# Side-chain swaps in a nanobody against a Tepidiphilus ribosomal protein

The target is the sigma 54 modulation protein / S30EA ribosomal protein from Tepidiphilus.

Target sequence: MKLELVCEGQTCHEIDKEELANRFSGAIRRFRDRVTWARVKLVDVRDETGAWAKRCVVQMRLRQRPQVVFAVTERVAQLAVERAVKRVQRVLERRFARPQTMPLPA

Starting nanobody, numbered sequentially along the chain: QLQLVESGGGLVQAGGSLRLSCTASGSADFMGWFRQGPGKEREFVAVILWESPRPYYVDSVKGRFTISRDNAKNTLYLQMNSLKSEDTAVYYCAAFILGPNGFTPYWGKGTRVTVSS

Modelled complex:
């Protein structure tokens, strides 16, 4: 599994790249044999009011599943990262966790 | 609504220290500090995750500023050491509560910090 980190603009000064890599690698770890490649990009964007915001774009190529692409926008880069990490975890759980075979209660 | 009250700003010589405080009327998922210098847009300074208090800083303040919290008092602190003229700004306490469409920000009214040469 390859993880690519890209940051642009002032966002690069608001994050710890090594910690960011560790956060996303940790989220993918249980499924690293199922995720062939991932990219996380952090950029500065303007919202509709003209205020600066931080956008975290995640792309994951998955084995035998459609790729996943999503973005999270927040006023603070670390908040965007935290939401993105949680979403990676949820997506991978839904795509690859074994279904339960336990009978439903009566 | 969540209310935030900052204090601790003032005039200080370059190289000096100040401690900012922010008392919150309730809980948040993240709390932090932003600042707005003369003629500039509001910029991120520091944020802390409330339940697992891990701090994050903008590069320009790393090693000089320390964000911390006191859960019992619902109070956020910013210890500012080795102050520079470029740190002159109005400092805003911010809180972020996660909702269905992302984090909703709440802002204090700000406290002024002036660093003189």
């Amino acid at each position: 599994m390859k993880l690519e980190l890209v940051c642009e603009g002032q966002t690069c000064h608001e994050i710890d790249k090594e910690e960011l890599a560790n956060r996303f690698s940790g989220a993918i770890r249980r499924f690293r044999d199922r995720v062939t490649w991932a990219r996380v990009k952090l950029v500065d964007v303007r919202d509709e009011t003209g205020a600066w915001a931080k956008r975290c774009v995640v792309q994951m190529r998955l084995r035998q599943r459609p790729q996943v692409v999503f973005a999270v926008t927040e006023r603070v880069a670390q908040l965007a990262v935290e939401r993105a990490v949680k979403r990676v975890q949820r997506v991978l759980e839904r795509r690859f966790a074994r279904p339960q075979t336990m009978p439903l209660p009566a | 609504q969540l209310q935030l009250v900052e204090s601790g700003g003032g005039l200080v010589q370059a190289g000096g220290s100040l401690r900012l405080s922010c008392t919150a009327s309730g809980s948040a998922d993240f709390m932090g500090w932003f600042r707005q210098g003369p003629g500039k847009e509001r910029e991120f300074v520091a944020v802390i995750l409330w339940e697992s208090p891990r701090p994050y800083y903008v590069d320009s303040v790393k090693g000089r500023f320390t964000i911390s919290r006191d859960n019992a008092k619902n109070t956020l602190y910013l210890q500012m050491n080795s102050l520079k003229s470029e740190d002159t700004a109005v400092y805003y306490c911010a809180a972020f509560i996660l909702g269905p469409n992302g984090f909703t920000p709440y802002w204090g009214k700000g406290t002024r910090v002036t660093v003189s040469s």

All structures here are computed, and every statement about binding is a prediction drawn from a modeled interface, not a measurement.

Round 1. Swapping the binder's phenylalanine 96 to valine gives a variant that scores far below the starting design. Phe96, near the beginning of the CDR3 loop, rests against the target's Val76 and Leu79, and with valine the complex cannot be modeled with confidence. Valine is also hydrophobic, but it is probably too short to cover these two side chains as the ring does. Phe96 stays.

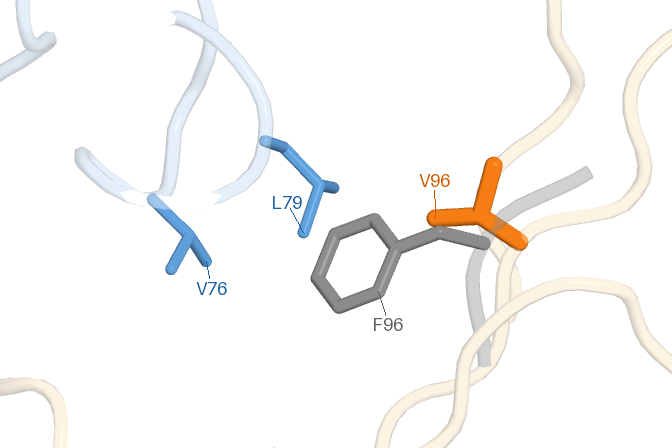
Phenylalanine 96 to valine, overlaid on the earlier design's pose, with the old side chain in gray, the new one in orange and the target's Val76 and Leu79 in blue. Here and below, any dashes link polar atoms that lie close in one sampled model; the discussion ignores those that don't recur across predictions.

Round 2. Changing phenylalanine 103 to tyrosine, further along the binder's CDR3, comes out ahead in the prediction. Both residues form a backbone hydrogen bond to the target's Glu74 and pack against Glu74, Leu79 and Arg83. Elsewhere, the binder's Pro105 loses its contact with the target's Arg75. A hydroxyl may suit the charged surroundings of the ring, but no new contact accounts for the gain. The Tyr103 variant becomes the best design so far.

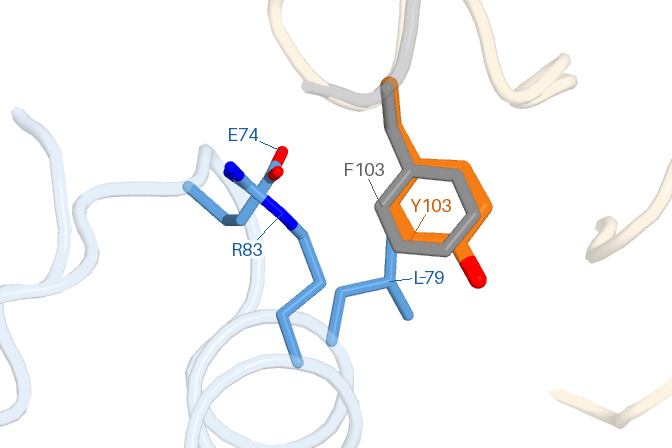
Phenylalanine 103 to tyrosine, with the target's Glu74, Leu79 and Arg83.

Round 3. The swap of tyrosine 56 to threonine, just after the binder's CDR2 loop, is predicted to destabilize the complex severely. Tyr56 hydrogen-bonds to the target's Glu19 and lies against both Glu19 and Gln78, two helical residues far apart in sequence. The threonine variant has no reliable placement on the target. It keeps a hydroxyl, but on a short side chain that probably cannot span the same distance, and the swap is dropped.

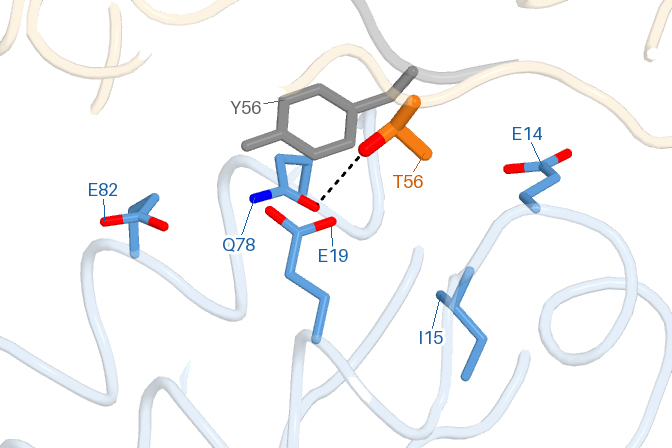
Tyrosine 56 to threonine, with the target's Glu14, Ile15, Glu19, Gln78 and Glu82.

Round 4. With the binder's tyrosine 56 changed to serine, the design scores far below the best design so far. No dependable binding arrangement emerges. Serine lacks the branching of threonine, so branching alone is unlikely to explain the previous result. Both swaps remove the ring, which presumably supplies the packing against the target's Gln78 and carries the hydroxyl out to Glu19.

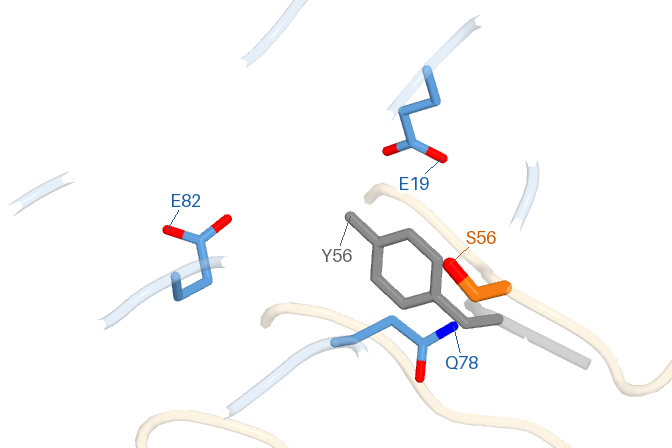
Tyrosine 56 to serine, with the target's Glu19, Gln78 and Glu82.

Round 5. Swapping glycine 102 to serine in the binder's CDR3 puts the variant far behind in the prediction. Gly102 only grazes the target's Glu74 and Arg83, yet the serine model leaves the binder's position uncertain. Glycine fits tight spaces and adopts backbone angles that other residues resist, and either property could matter right beside Tyr103. The glycine is kept.

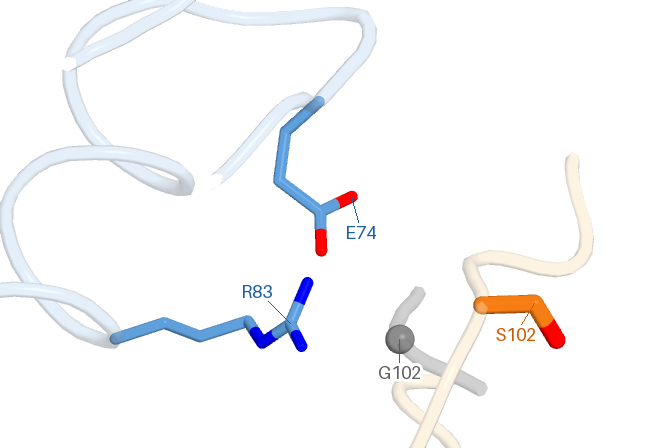
Glycine 102 to serine, overlaid on the earlier pose, with the target's Glu74 and Arg83.

Round 6. A change of arginine 54 to tyrosine in the binder's CDR2 is predicted to destabilize the complex greatly. Arg54 forms a salt bridge with the target's Glu19, the same residue that Tyr56 engages, whereas the variant yields no trustworthy complex. Tyrosine can donate a hydrogen bond but has no positive charge, so the loss of charge pairing is a likely cause. Arg54 stays.

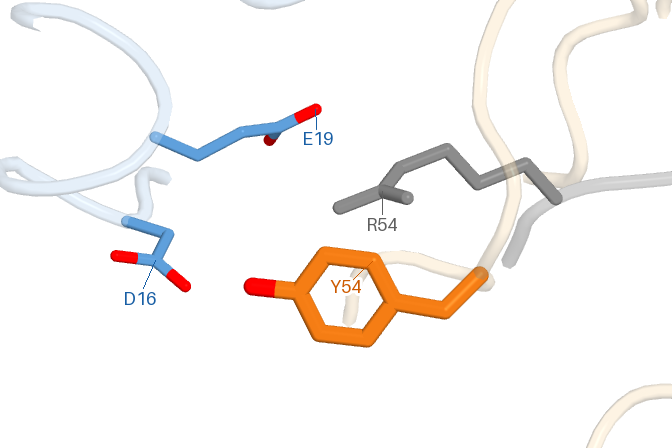
Arginine 54 to tyrosine, with the target's Asp16 and Glu19.

Round 7. Changing the binder's tyrosine 56 to glutamine scores far below the best design so far. The contacts with the target's Glu19 and Gln78 give way to a model too uncertain to interpret. Glutamine is longer than serine or threonine and can donate hydrogen bonds, but it is flexible and has no aromatic face. Together, the three swaps suggest that a polar group alone cannot replace this tyrosine.

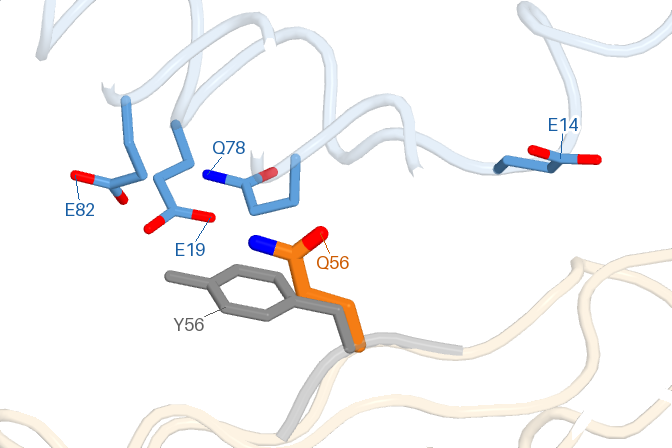
Tyrosine 56 to glutamine, overlaid on the earlier pose, with the target's Glu14, Glu19, Gln78 and Glu82.

Round 8. Proline 105 to asparagine, near the end of the binder's CDR3, comes out far behind in the prediction. Pro105 has had no persistent target contact since round 2, so lost contacts do not explain why the variant cannot be placed with confidence. Proline restricts the backbone and may help hold the loop in a shape that presents Phe96 and Tyr103. It is retained.

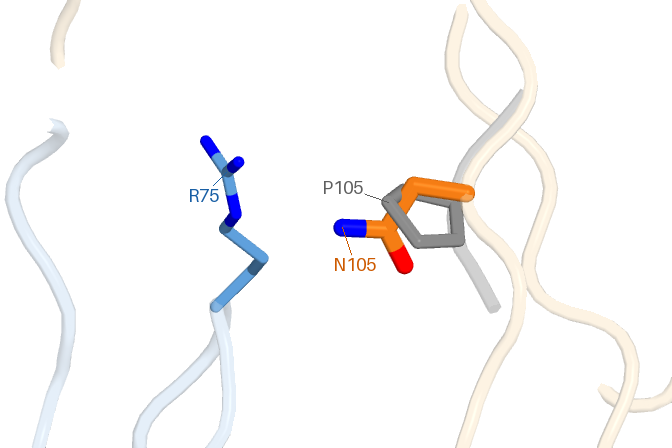
Proline 105 to asparagine, overlaid on the earlier pose, with the target's Arg75.

Round 9. The swap of leucine 49 to asparagine in the binder's CDR2 is predicted to stabilize the complex. Neither residue touches the target consistently, so the contacts offer no explanation. An indirect effect is possible, since the smaller, polar asparagine could alter the preferred shape of the loop leading to Arg54 and Tyr56. Asn49 joins Tyr103 in the best design so far.

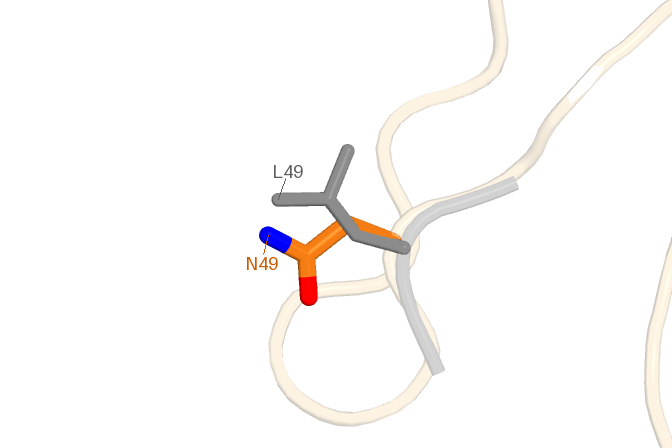
Leucine 49 to asparagine, with no target residue close enough to be drawn.

Round 10. With the binder's phenylalanine 96 swapped to leucine, the variant scores far below the best design so far. Where phenylalanine covers the target's Val76 and Leu79, leucine gives no well-defined complex. It is larger than valine and strongly hydrophobic, which suggests that the site depends on the broad, flat shape of the ring as well as its nonpolar character.

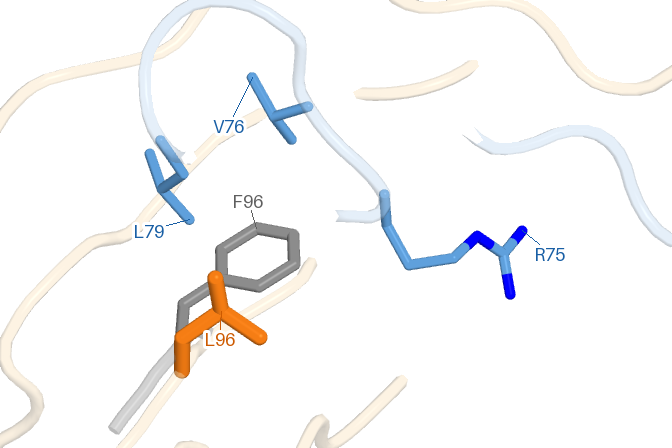
Phenylalanine 96 to leucine, overlaid on the earlier pose, with the target's Arg75, Val76 and Leu79.

Round 11. Changing proline 53 to glycine in the binder's CDR2 scores above the best design so far. Position 53 makes no lasting target contact before or after, but the binder's Trp107 now packs against the target's Arg75. A freer backbone next to Arg54 may let the nanobody settle a little differently, although that link is an inference. Gly53 is carried forward with Asn49 and Tyr103.

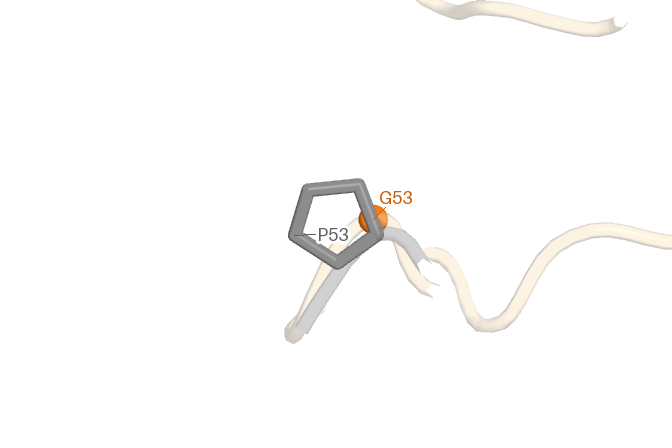
Proline 53 to glycine, with no target residue near enough to appear.

Round 12. Swapping the binder's phenylalanine 96 to methionine is predicted to destabilize the complex sharply. No credible arrangement replaces the one in which Phe96 meets the target's Val76 and Leu79. Methionine approaches phenylalanine in reach and can adapt to many hydrophobic pockets, so length seems insufficient here. A rigid ring probably fills the space better than a flexible chain, and Phe96 remains.

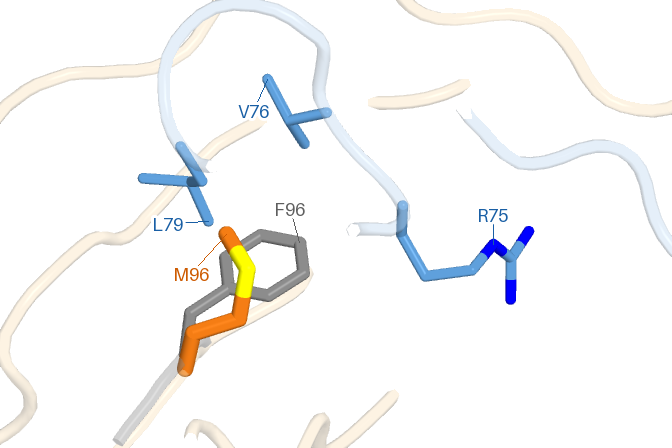
Phenylalanine 96 to methionine, overlaid on the earlier pose, with the target's Arg75, Val76 and Leu79.

Round 13. Isoleucine 97 to glutamate, in the binder's CDR3, comes out about level in the prediction. Neither side chain has a sustained contact with the target. Although it adjoins Phe96, this position accepts a change from hydrophobic to charged, perhaps because it points away from the interface. With no clear gain, the best design so far keeps Ile97.

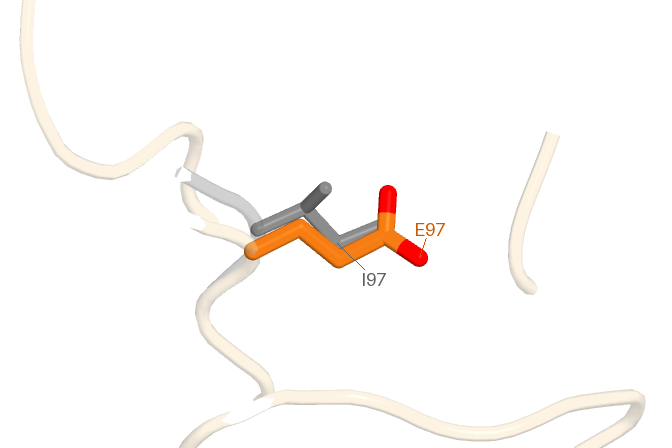
Isoleucine 97 to glutamate, with no target residue close enough to be shown.

Round 14. Changing the binder's tyrosine 103 to phenylalanine scores about the same as the best design so far. The backbone hydrogen bond to the target's Glu74 persists, as does the packing against Glu74, Leu79 and Arg83. This swap reverses round 2, so the earlier advantage of the hydroxyl is not evident once Asn49 and Gly53 are present. The shared ring and backbone appear to do most of the work. Tyr103 stays.

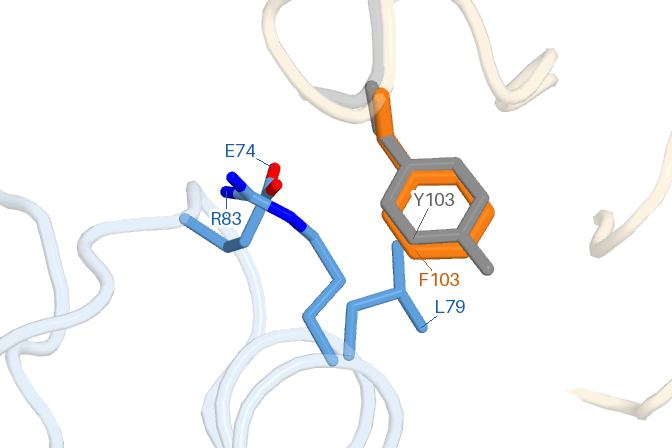
Tyrosine 103 to phenylalanine, with the target's Glu74, Leu79 and Arg83.

Round 15. The swap of the binder's phenylalanine 96 to tyrosine leaves the variant far behind in the prediction. The ring is preserved, yet the binder can no longer be positioned reliably. The added hydroxyl may crowd the site at the target's Val76 and Leu79, or be buried without a hydrogen-bond partner. An exchange that is tolerated among the charged neighbors of position 103 thus fares poorly at this nonpolar patch.

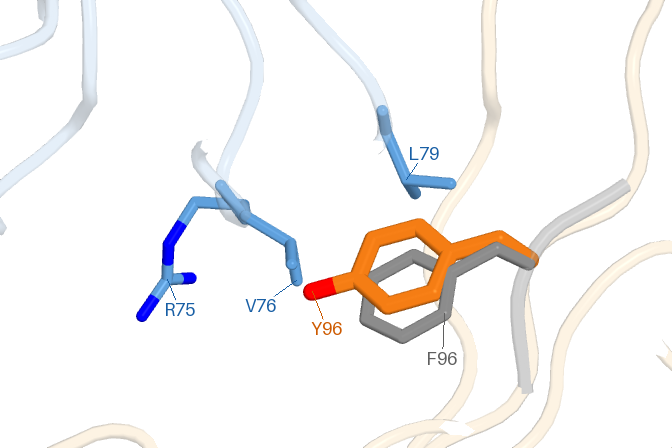
Phenylalanine 96 to tyrosine, overlaid on the earlier pose, with the target's Arg75, Val76 and Leu79.

Round 16. Changing the binder's glycine 102 to tryptophan is predicted to destabilize the complex heavily. Glycine's faint contact with the target's Glu74 and Arg83 gives way to an unresolved binding mode. Since small serine and bulky tryptophan both fare badly, the likely requirement is glycine's backbone freedom or the absence of any side chain. Gly102 is kept.

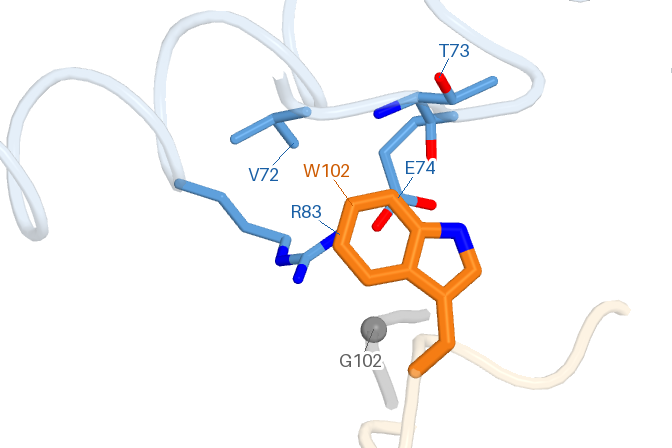
Glycine 102 to tryptophan, overlaid on the earlier pose, with the target's Val72, Thr73, Glu74 and Arg83.

Round 17. With leucine 98 swapped to alanine in the binder's CDR3, the variant scores roughly even with the best design so far. Leu98 just brushes the target's Arg83, and alanine makes no regular contact at all. That marginal touch apparently contributes little, but removing it brings no clear benefit, so Leu98 stays.

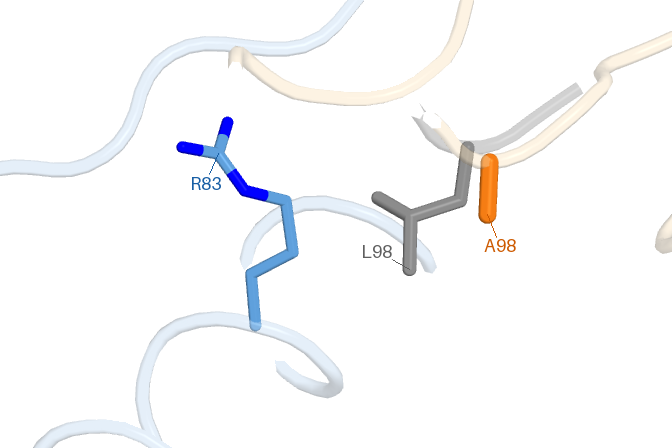
Leucine 98 to alanine, with the target's Arg83.

The best design overall is the one from round 11, which combines leucine 49 to asparagine, proline 53 to glycine and phenylalanine 103 to tyrosine. It scores far above the starting nanobody, and its interface is predicted with confidence.

Final sequence: QLQLVESGGGLVQAGGSLRLSCTASGSADFMGWFRQGPGKEREFVAVINWESGRPYYVDSVKGRFTISRDNAKNTLYLQMNSLKSEDTAVYYCAAFILGPNGYTPYWGKGTRVTVSS

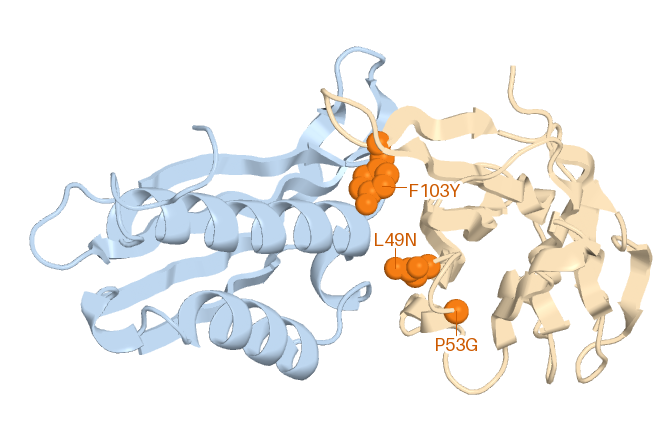
The whole final complex, with the target in pale blue, the binder in pale orange and the side chains that differ from the start as orange spheres.

Against this target, the predictions favor a binder that covers the hydrophobic Val76 and Leu79 with closely fitting nonpolar side chains. Binder position 96 prefers phenylalanine to valine, leucine, methionine and even tyrosine. Around it, the binder's Phe34, Phe44 and Val47 meet the target's Val76, and its Phe30 meets Leu79 and Glu82, though no swap tests these. At binder position 103, either tyrosine or phenylalanine serves in the final design, lying against the target's Glu74, Leu79 and Arg83.

The predictions also favor engaging the target's Glu19 with both a positive charge at binder position 54 and a tyrosine at 56. Other modeled contacts remain untested: the binder's Glu41 pairs with the target's Arg46 and hydrogen-bonds to Trp52, its Asp59 hydrogen-bonds to His13, its Val58 rests against His13 and Glu14, and its Trp107 lies against Arg75.

Among binder residues with little or no target contact, the predictions favor Asn49, Gly53, Gly102 and Pro105, possibly for their effects on loop shape, while positions 97 and 98 tolerate the swaps tried. The changes to avoid, by these predictions, are replacing Phe96, trading Tyr56 for a smaller polar residue, exchanging the charge of Arg54 for a neutral ring, adding a side chain at Gly102 and giving up Pro105 for asparagine.